Designing a minibinder for a Chryseobacterium protein

The target is a PPM-type phosphatase domain-containing protein from Chryseobacterium.

Target sequence: MYKEFGLWKEYGEKYQNFPSVNLYINEEVNALYDKDKLINYLNSGGIAAATSALNFPHIFTKEIRSGSFLILTDGIWSWPNDLPEYILNYNVIVPNDWYDYIIKNKYQISQEIKDLHKNVDWSS

Starting binder: MSLEEILEEIAKFLEKLSDMDKGKSDKILFMLISSYFDVINPDGSLKVEDVKNDPEKGIIRVKINGKWYEYKYDEKEKKYKLIN

Folding the sequences together gives this model.
């Protein structure tokens, strides 16, 4: 089971039992990130789930996002595909143990994980 | 759609999810199942309130209008079956 991150109560009324993104806003820690490497890592995750039927709002602007909502993975953690924008633009941080793992692995995700989507029926 | 029909559609949806990567957390399953449920029950008469995954037992529990429904994975048939 993946350790999940980036699923927020701010997505809507039915997600009130999810943690608030406000617990993970930290300008000082965020400023220390190598943003180019971190964002490239998060965008290169393997696709663990996808649906076009989900219309999740942007959690800060509340605008409805176009395109698919994707759950990505590095084989240990999973996250939604909107997480990179929040890190870039809203001072969102990730759990420290996950960031340490990413650095230890030199911002690389295995090709096996990147290829997860090739074995899945996406018609749902 | 009747509750019985909805519960059967959930079982079919869980089978599709089991063909995907099995590393999904309770929160991911809740988002997926709840969003699917809203499509098949658009009048809002029933609502998915919670999902709990027990992968060691092969059971996914879905709470609908205050009641827990348990889906057990049958390894021979590769299907989820309602057990309560």
């Amino acid at each position: 089971m993946y350790k999940e991150f980036g699923l927020w109560k701010e997505y809507g009324e039915k997600y009130q039992n999810f943690p608030s993104v406000n617990l993970y806003i930290n300008e000082e820690v965020n400023a220390l990130y190598d943003k180019d490497k971190l964002i490239n890592y998060l965008n290169s995750g393997g696709i663990a789930a996808a649906t076009s039927a989900l219309n999740f709002p942007h959690i800060f602007t509340k605008e409805i996002r176009s395109g698919s909502f994707l759950i990505l993975t590095d084989g240990i953690w999973s996250w939604p595909n909107d997480l990179p924008e929040y890190i870039l633009n809203y001072n969102v941080i990730v759990p420290n143990d996950w960031y340490d793992y990413i650095i230890k692995n030199k911002y690389q995700i295995s090709q096996e994980i990147k290829d997860l989507h090739k074995n899945v029926d996406w018609s749902s | 759609m009747s509750l019985e029909e909805i519960l059967e559609e959930i079982a079919k949806f869980l089978e599709k999810l089991s063909d995907m990567d099995k590393g999904k957390s309770d929160k991911i399953l809740f988002m997926l199942i709840s969003s699917y449920f809203d499509v098949i029950n658009p009048d809002g008469s029933l609502k998915v309130e919670d999902v709990k995954n027990d992968p060691e037992k092969g059971i996914i529990r879905v709470k609908i209008n205050g009641k827990w429904y348990e889906y057990k994975y049958d390894e021979k048939e590769k299907k989820y079956k309602l057990i309560n």

All structures and binding changes here are computational predictions, unconfirmed by measurement.

1. What is the predicted binding outcome of Lys27Val in the binder? Result: A large reduction. Lys27, in helix 2, forms a salt bridge with target Glu4 and lies against Leu7 and Phe18. Valine is short and uncharged, so it probably cannot serve both the acid and its nonpolar neighbours. No reliable complex emerges, and the starting design stays.

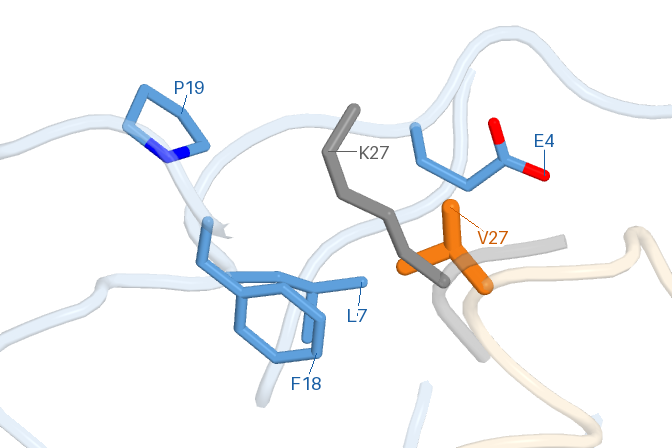
Lys27Val, with the old side chain in gray, the new one in orange, and target Glu4, Leu7 and Phe18 in blue. Dashes in these pictures mark polar contacts in a single prediction; the text goes by what most predictions agree on, which may be fewer bonds.

2. What does Lys27Ala+Ile28Leu+Leu32Tyr do to predicted affinity? Result: Lowers it sharply. Three helix 2 anchors change at once: Lys27 at target Glu4, Ile28 at target Ile71 and Leu32 at target Ala49. Alanine cannot make the salt bridge, but the variant's placement is uncertain and no single substitution can be blamed.

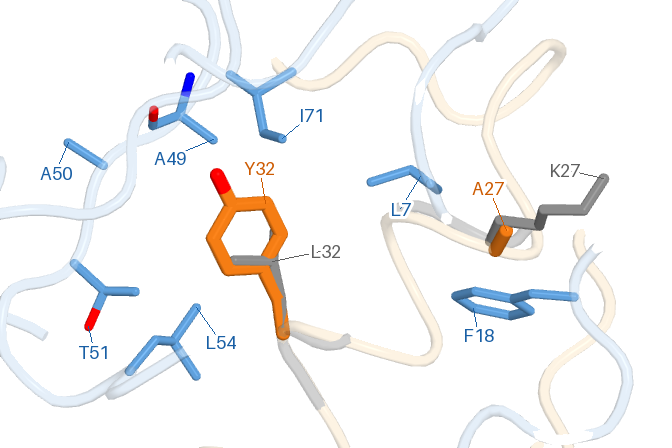
Leu32Tyr and Lys27Ala overlaid on the earlier pose, near target Leu7, Phe18, Ala49 and Ile71.

3. Is the Lys27Met variant expected to bind less or more avidly than the best design so far? Result: Far less avidly, with no dependable bound structure. Methionine roughly matches lysine's nonpolar stem but lacks the charged tip that meets target Glu4, suggesting that the stem alone is insufficient.

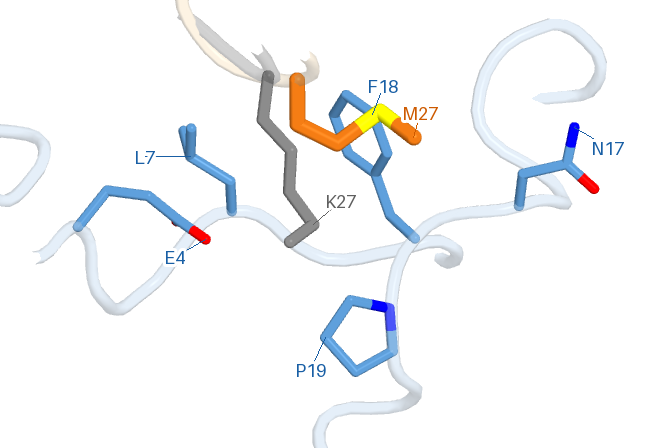
Lys27Met overlaid on the earlier pose, near target Glu4, Leu7 and Phe18.

4. After Asp21Pro, how well is the binder predicted to bind? Result: Much less well. Asp21, in the loop between helices 1 and 2, rests against target Tyr2 and hydrogen-bonds to it. Proline removes the polar side chain and restricts the backbone. Either could matter, but the modelled complex is too uncertain to tell.

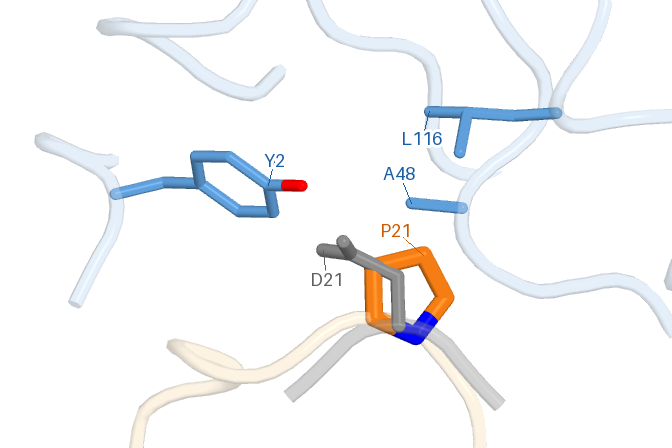
Asp21Pro beside target Tyr2, Ala48 and Leu116.

5. How does Gly23Phe+Lys24Val+Ile28Met affect computed affinity? Result: Leaves it about the same. In the loop, Phe23 keeps the backbone hydrogen bond to target Tyr2 and adds packing with Met1 and Tyr2, while binder Val24 trades a hydrogen bond to target Ala48 for packing. Binder Met28 reaches beyond target Ile71 to Glu4, Leu7, Ser78 and Trp79. The wider contact brings no clear benefit, and the set is not kept.

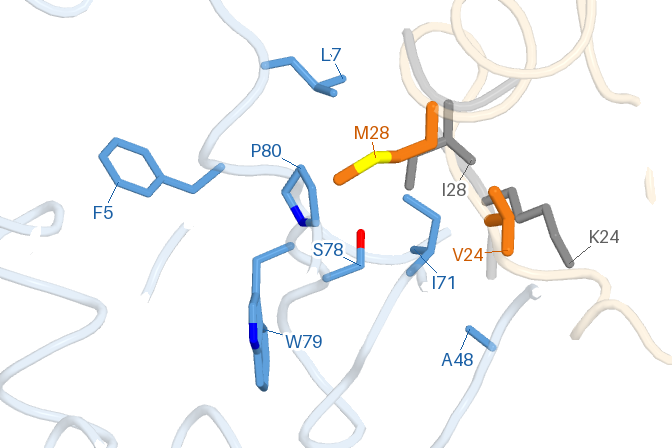
Ile28Met and Lys24Val among target Leu7, Ala48, Ile71, Ser78 and Trp79.

6. What does Lys27His mean for predicted binding? Result: Binding suffers badly, and the binder cannot be placed reliably. Histidine is shorter than lysine and mostly neutral, so it is probably a poor partner for target Glu4.

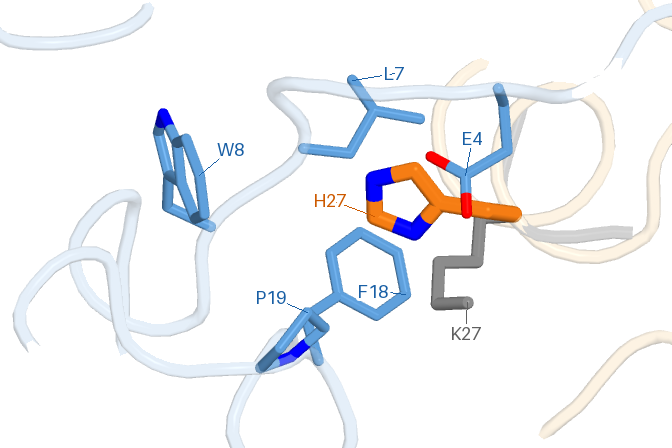
Lys27His overlaid on the earlier pose, near target Glu4, Leu7, Trp8 and Phe18.

7. What is the modelled binding outcome of Lys27Arg? Result: A large reduction, again without a trustworthy complex. Arginine preserves the positive charge, so charge alone seems insufficient. The site formed by target Glu4, Leu7 and Phe18 may need lysine's slender chain and compact tip.

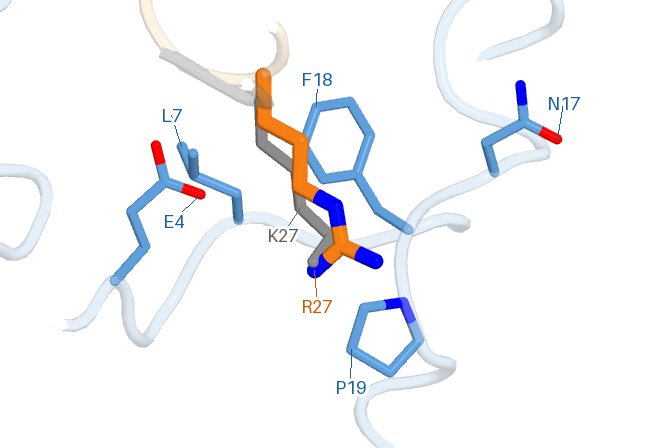
Lys27Arg beside target Glu4, Leu7 and Phe18.

8. What does Leu17Val+Ser18Gly+Lys24Asn do to predicted affinity? Result: Raises it, and all three are carried forward. Binder positions 17 and 18, where helix 1 meets the loop, have no stable target contact before or after. Position 24 loses its hydrogen bond to the target's Ala48 backbone and only grazes that area, while binder Lys16 gains one to the backbone of target Ser124. Glycine may ease the turn, but the contacts do not clearly explain the gain or single out a substitution.

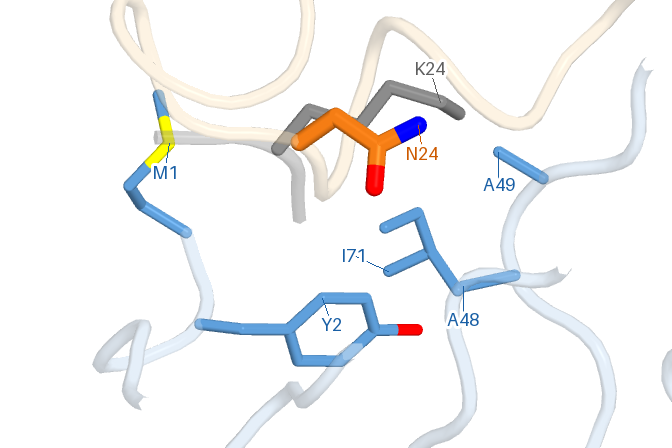
Lys24Asn among target Met1, Tyr2, Ala48, Ala49 and Ile71.

9. Is the Asp74Asn variant expected to bind less or more avidly than the best design so far? Result: More avidly, so it is kept. The substitution removes a negative charge from strand 3, where neither residue steadily touches the target. Binder Lys16 loses its hydrogen bond to target Ser124, and the contacts leave the improvement unexplained.

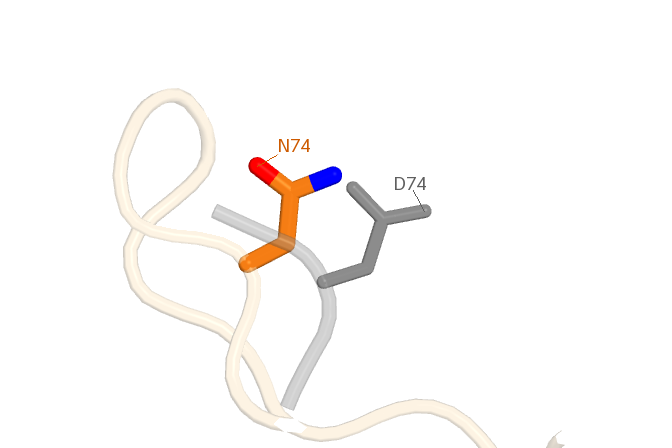
Asp74Asn, with no target residue close enough to draw.

10. After Ser25Met, how well is the binder predicted to bind? Result: Far less well. Ser25, in the loop, sits against target Met1 and hydrogen-bonds to Glu4. Methionine lacks the hydroxyl and may be too bulky here; no convincing bound arrangement is found.

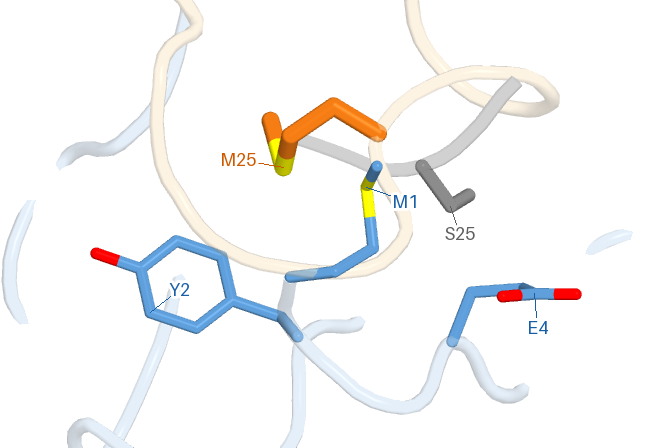
Ser25Met overlaid on the earlier pose, near target Met1, Tyr2 and Glu4.

11. How does Lys16Ala affect computed affinity? Result: Raises it, and the substitution stays. Lys16, in helix 1, leans on target Ser124, whereas alanine only brushes target Ala50 and Trp122. Binder Ser25 also gains packing against target Glu4. Trimming a long, flexible side chain may let the neighbouring loop settle better.

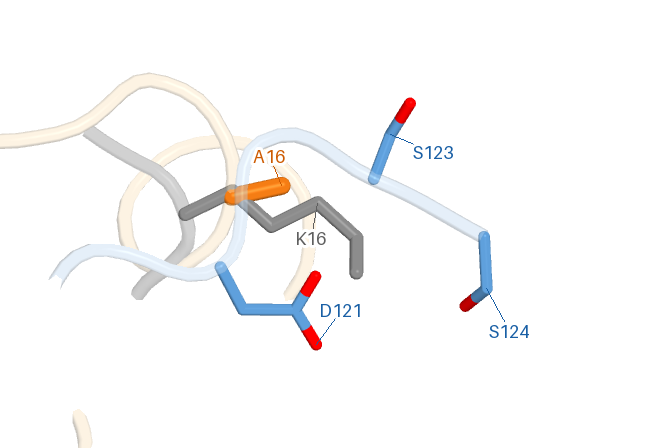
Lys16Ala beside target Asp121, Ser123 and Ser124.

12. What does Ser25Val mean for predicted binding? Result: Binding suffers greatly, leaving no reliable complex. Valine is much smaller than methionine, yet it too cannot replace serine's hydrogen bond to target Glu4. Together, the two variants suggest a need for serine's hydroxyl, its small size or both.

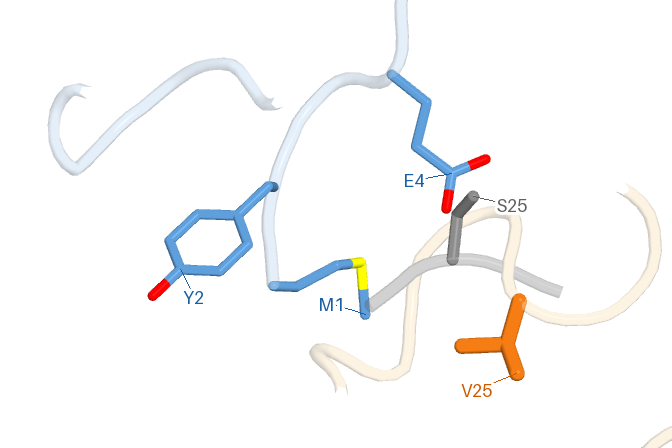
Ser25Val beside target Met1, Tyr2 and Glu4.

13. What is the modelled binding outcome of Gly18Gln? Result: A reduction. The loop glycine's faint contact with target Val120 disappears, as does a backbone hydrogen bond between binder Val17 and target Ala50. Glycine may permit a backbone shape that lines up its neighbour for that bond.

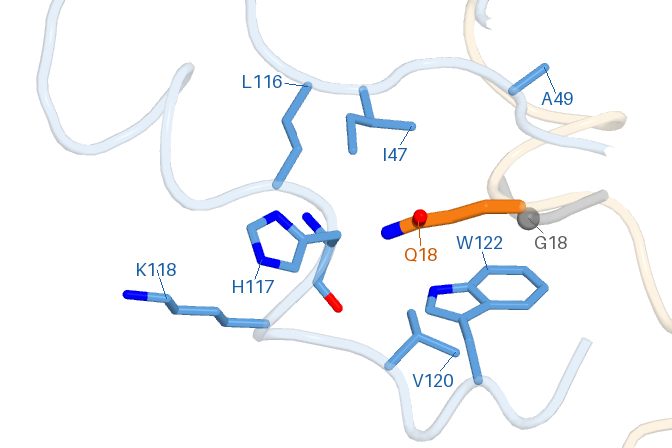
Gly18Gln near target Ala49, Leu116, Val120 and Trp122.

14. What does Gly23Asp do to predicted affinity? Result: Lowers it sharply. The backbone bond to target Tyr2 survives, but the binder shifts: its Val17 loses the bond to target Ala50, and its Ser25 loses packing with target Met1 and Glu4. Since phenylalanine is tolerated here within the step 5 combination, charge is a likelier cause than size, perhaps through repulsion from target Glu4.

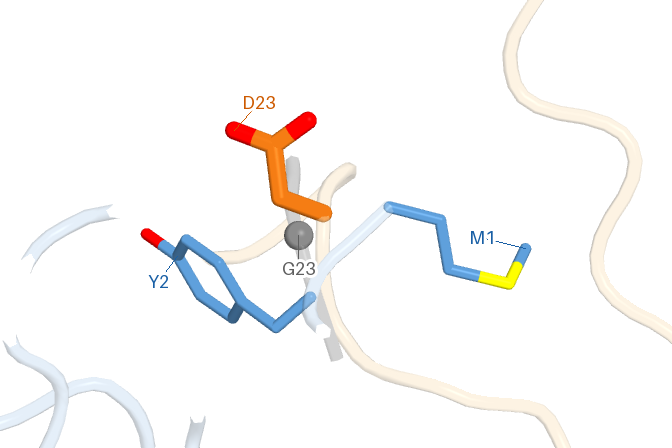
Gly23Asp beside target Met1 and Tyr2.

15. Is Ala16Phe+Met31Glu+Asp38Ile expected to bind less or more avidly than the best design so far? Result: Far less avidly, with no credible placement. In helix 2, Met31 nestles among target Tyr11, Tyr15, Phe18, Phe56 and Phe69, where burying glutamate would probably be costly. However, Ile38 also forfeits the salt bridge to target Lys14, and binder Phe16 adds bulk, so the causes cannot be separated.

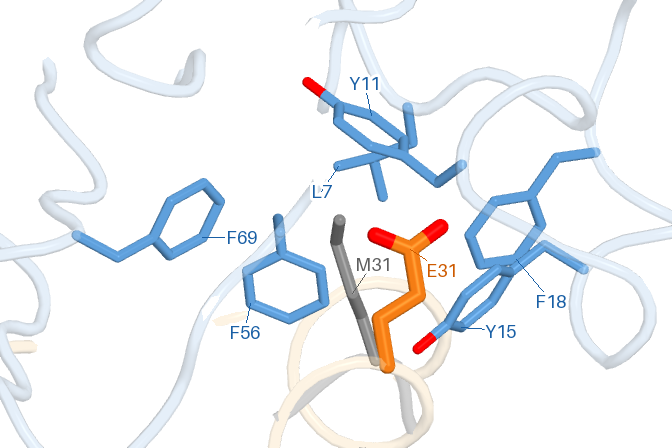
Met31Glu overlaid on the earlier pose, among target Tyr11, Tyr15, Phe18, Phe56 and Phe69.

16. After Lys27Phe, how well is the binder predicted to bind? Result: Much less well. The ring still lies against target Glu4 and Phe18, but the salt bridge is gone. Packing apparently cannot replace lysine's well-positioned charge.

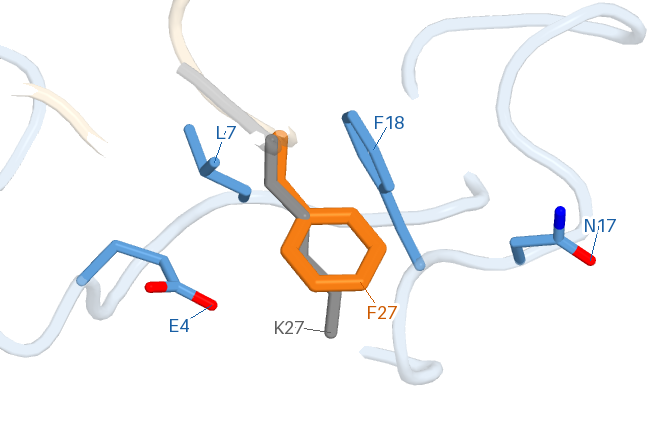
Lys27Phe beside target Glu4, Leu7 and Phe18.

17. How does Val39Lys affect computed affinity? Result: Raises it, and lysine is carried forward. Val39, in helix 2, hardly reaches target Ala53 and Leu54, whereas the longer lysine hydrogen-bonds to the Ala53 backbone. This plausibly outweighs the loss of a bond between the binder's Ser34 backbone and target Lys14.

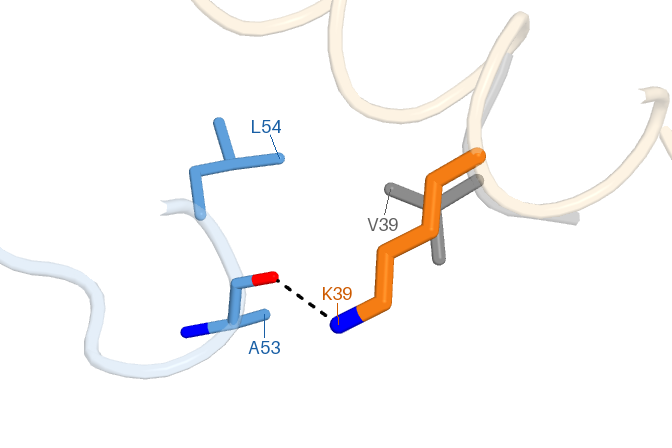
Val39Lys beside target Ala53 and Leu54.

18. What does Glu75Asn mean for predicted binding? Result: No meaningful change, and it is not kept. Neither side chain at this loop position makes lasting target contact. Set beside step 9, this suggests that removing negative charge is not a general route to improvement.

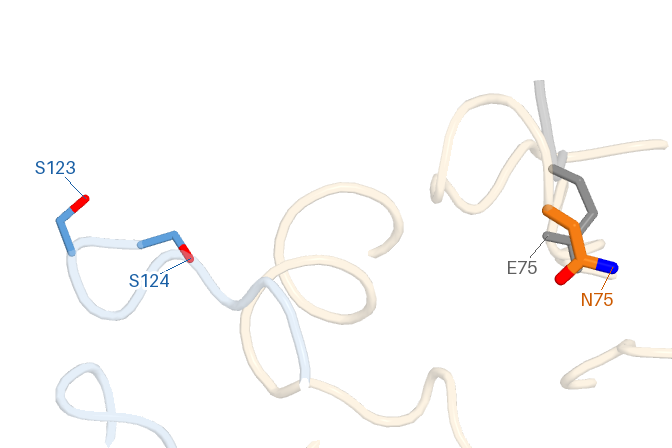
Glu75Asn with target Ser123 and Ser124.

19. What is the modelled binding outcome of Leu32Phe+Asp38Glu+Lys78Leu? Result: A reduction. Binder Phe32 extends leucine's contact with target Phe69 to Ala49, Ala50, Thr51 and Ile71. Binder Glu38 keeps the salt bridge to target Lys14, and position 78, in strand 4, loses a glancing contact with target Asp121. Meanwhile, the binder's Met20, Asp21 and Ser25 each lose an interaction, with target Val120, Tyr2 and Met1 respectively. The larger ring may unsettle that loop, though its effect is not isolated.

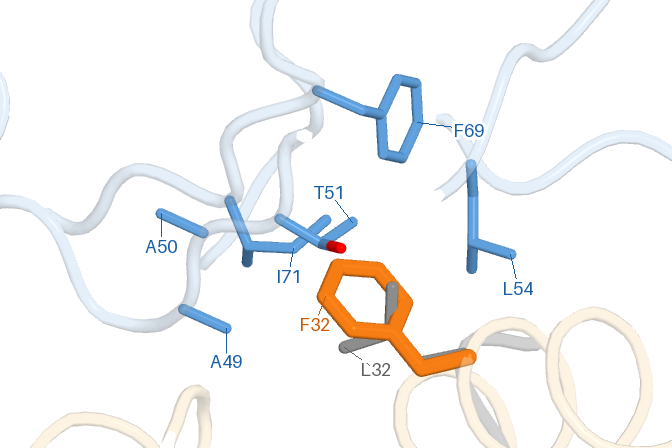
Leu32Phe among target Ala49, Ala50, Thr51, Phe69 and Ile71.

The best design overall carries Lys16Ala+Leu17Val+Ser18Gly+Lys24Asn+Val39Lys+Asp74Asn. It is predicted to bind far better than the start, with a confidently modelled interface.

Final binder: MSLEEILEEIAKFLEAVGDMDKGNSDKILFMLISSYFDKINPDGSLKVEDVKNDPEKGIIRVKINGKWYEYKYNEKEKKYKLIN

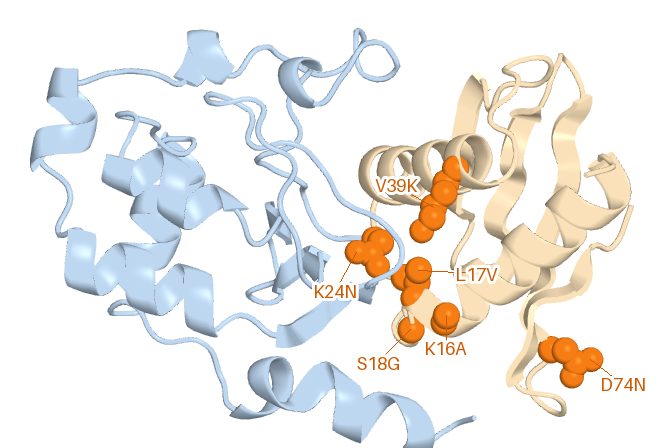
The final complex, with the target in pale blue, the binder in pale orange and side chains that differ from the start as orange spheres.

The predictions favor an interface carried by helix 2 and the loop before it. On the helix, they favor lysine specifically at 27, paired with target Glu4, and nonpolar side chains at 28, 30, 31 and 32 against the target's largely aromatic patch. Farther along, the favored design has an acid at 38 for target Lys14 and a lysine at 39 for the target's Ala53 backbone.

In and near the loop, the predictions favor a small alanine at 16, glycine at 18, aspartate at 21 for target Tyr2 and serine at 25 for target Glu4. In the final model, binder Val17, Gly23 and Asn24 hydrogen-bond to the target backbone at Ala50, Tyr2 and Ala48 respectively. The predictions argue against replacing Lys27, even with arginine, and against proline at 21, aspartate at 23, nonpolar residues at 25 and, less certainly, a charge at 31 or extra bulk at 32.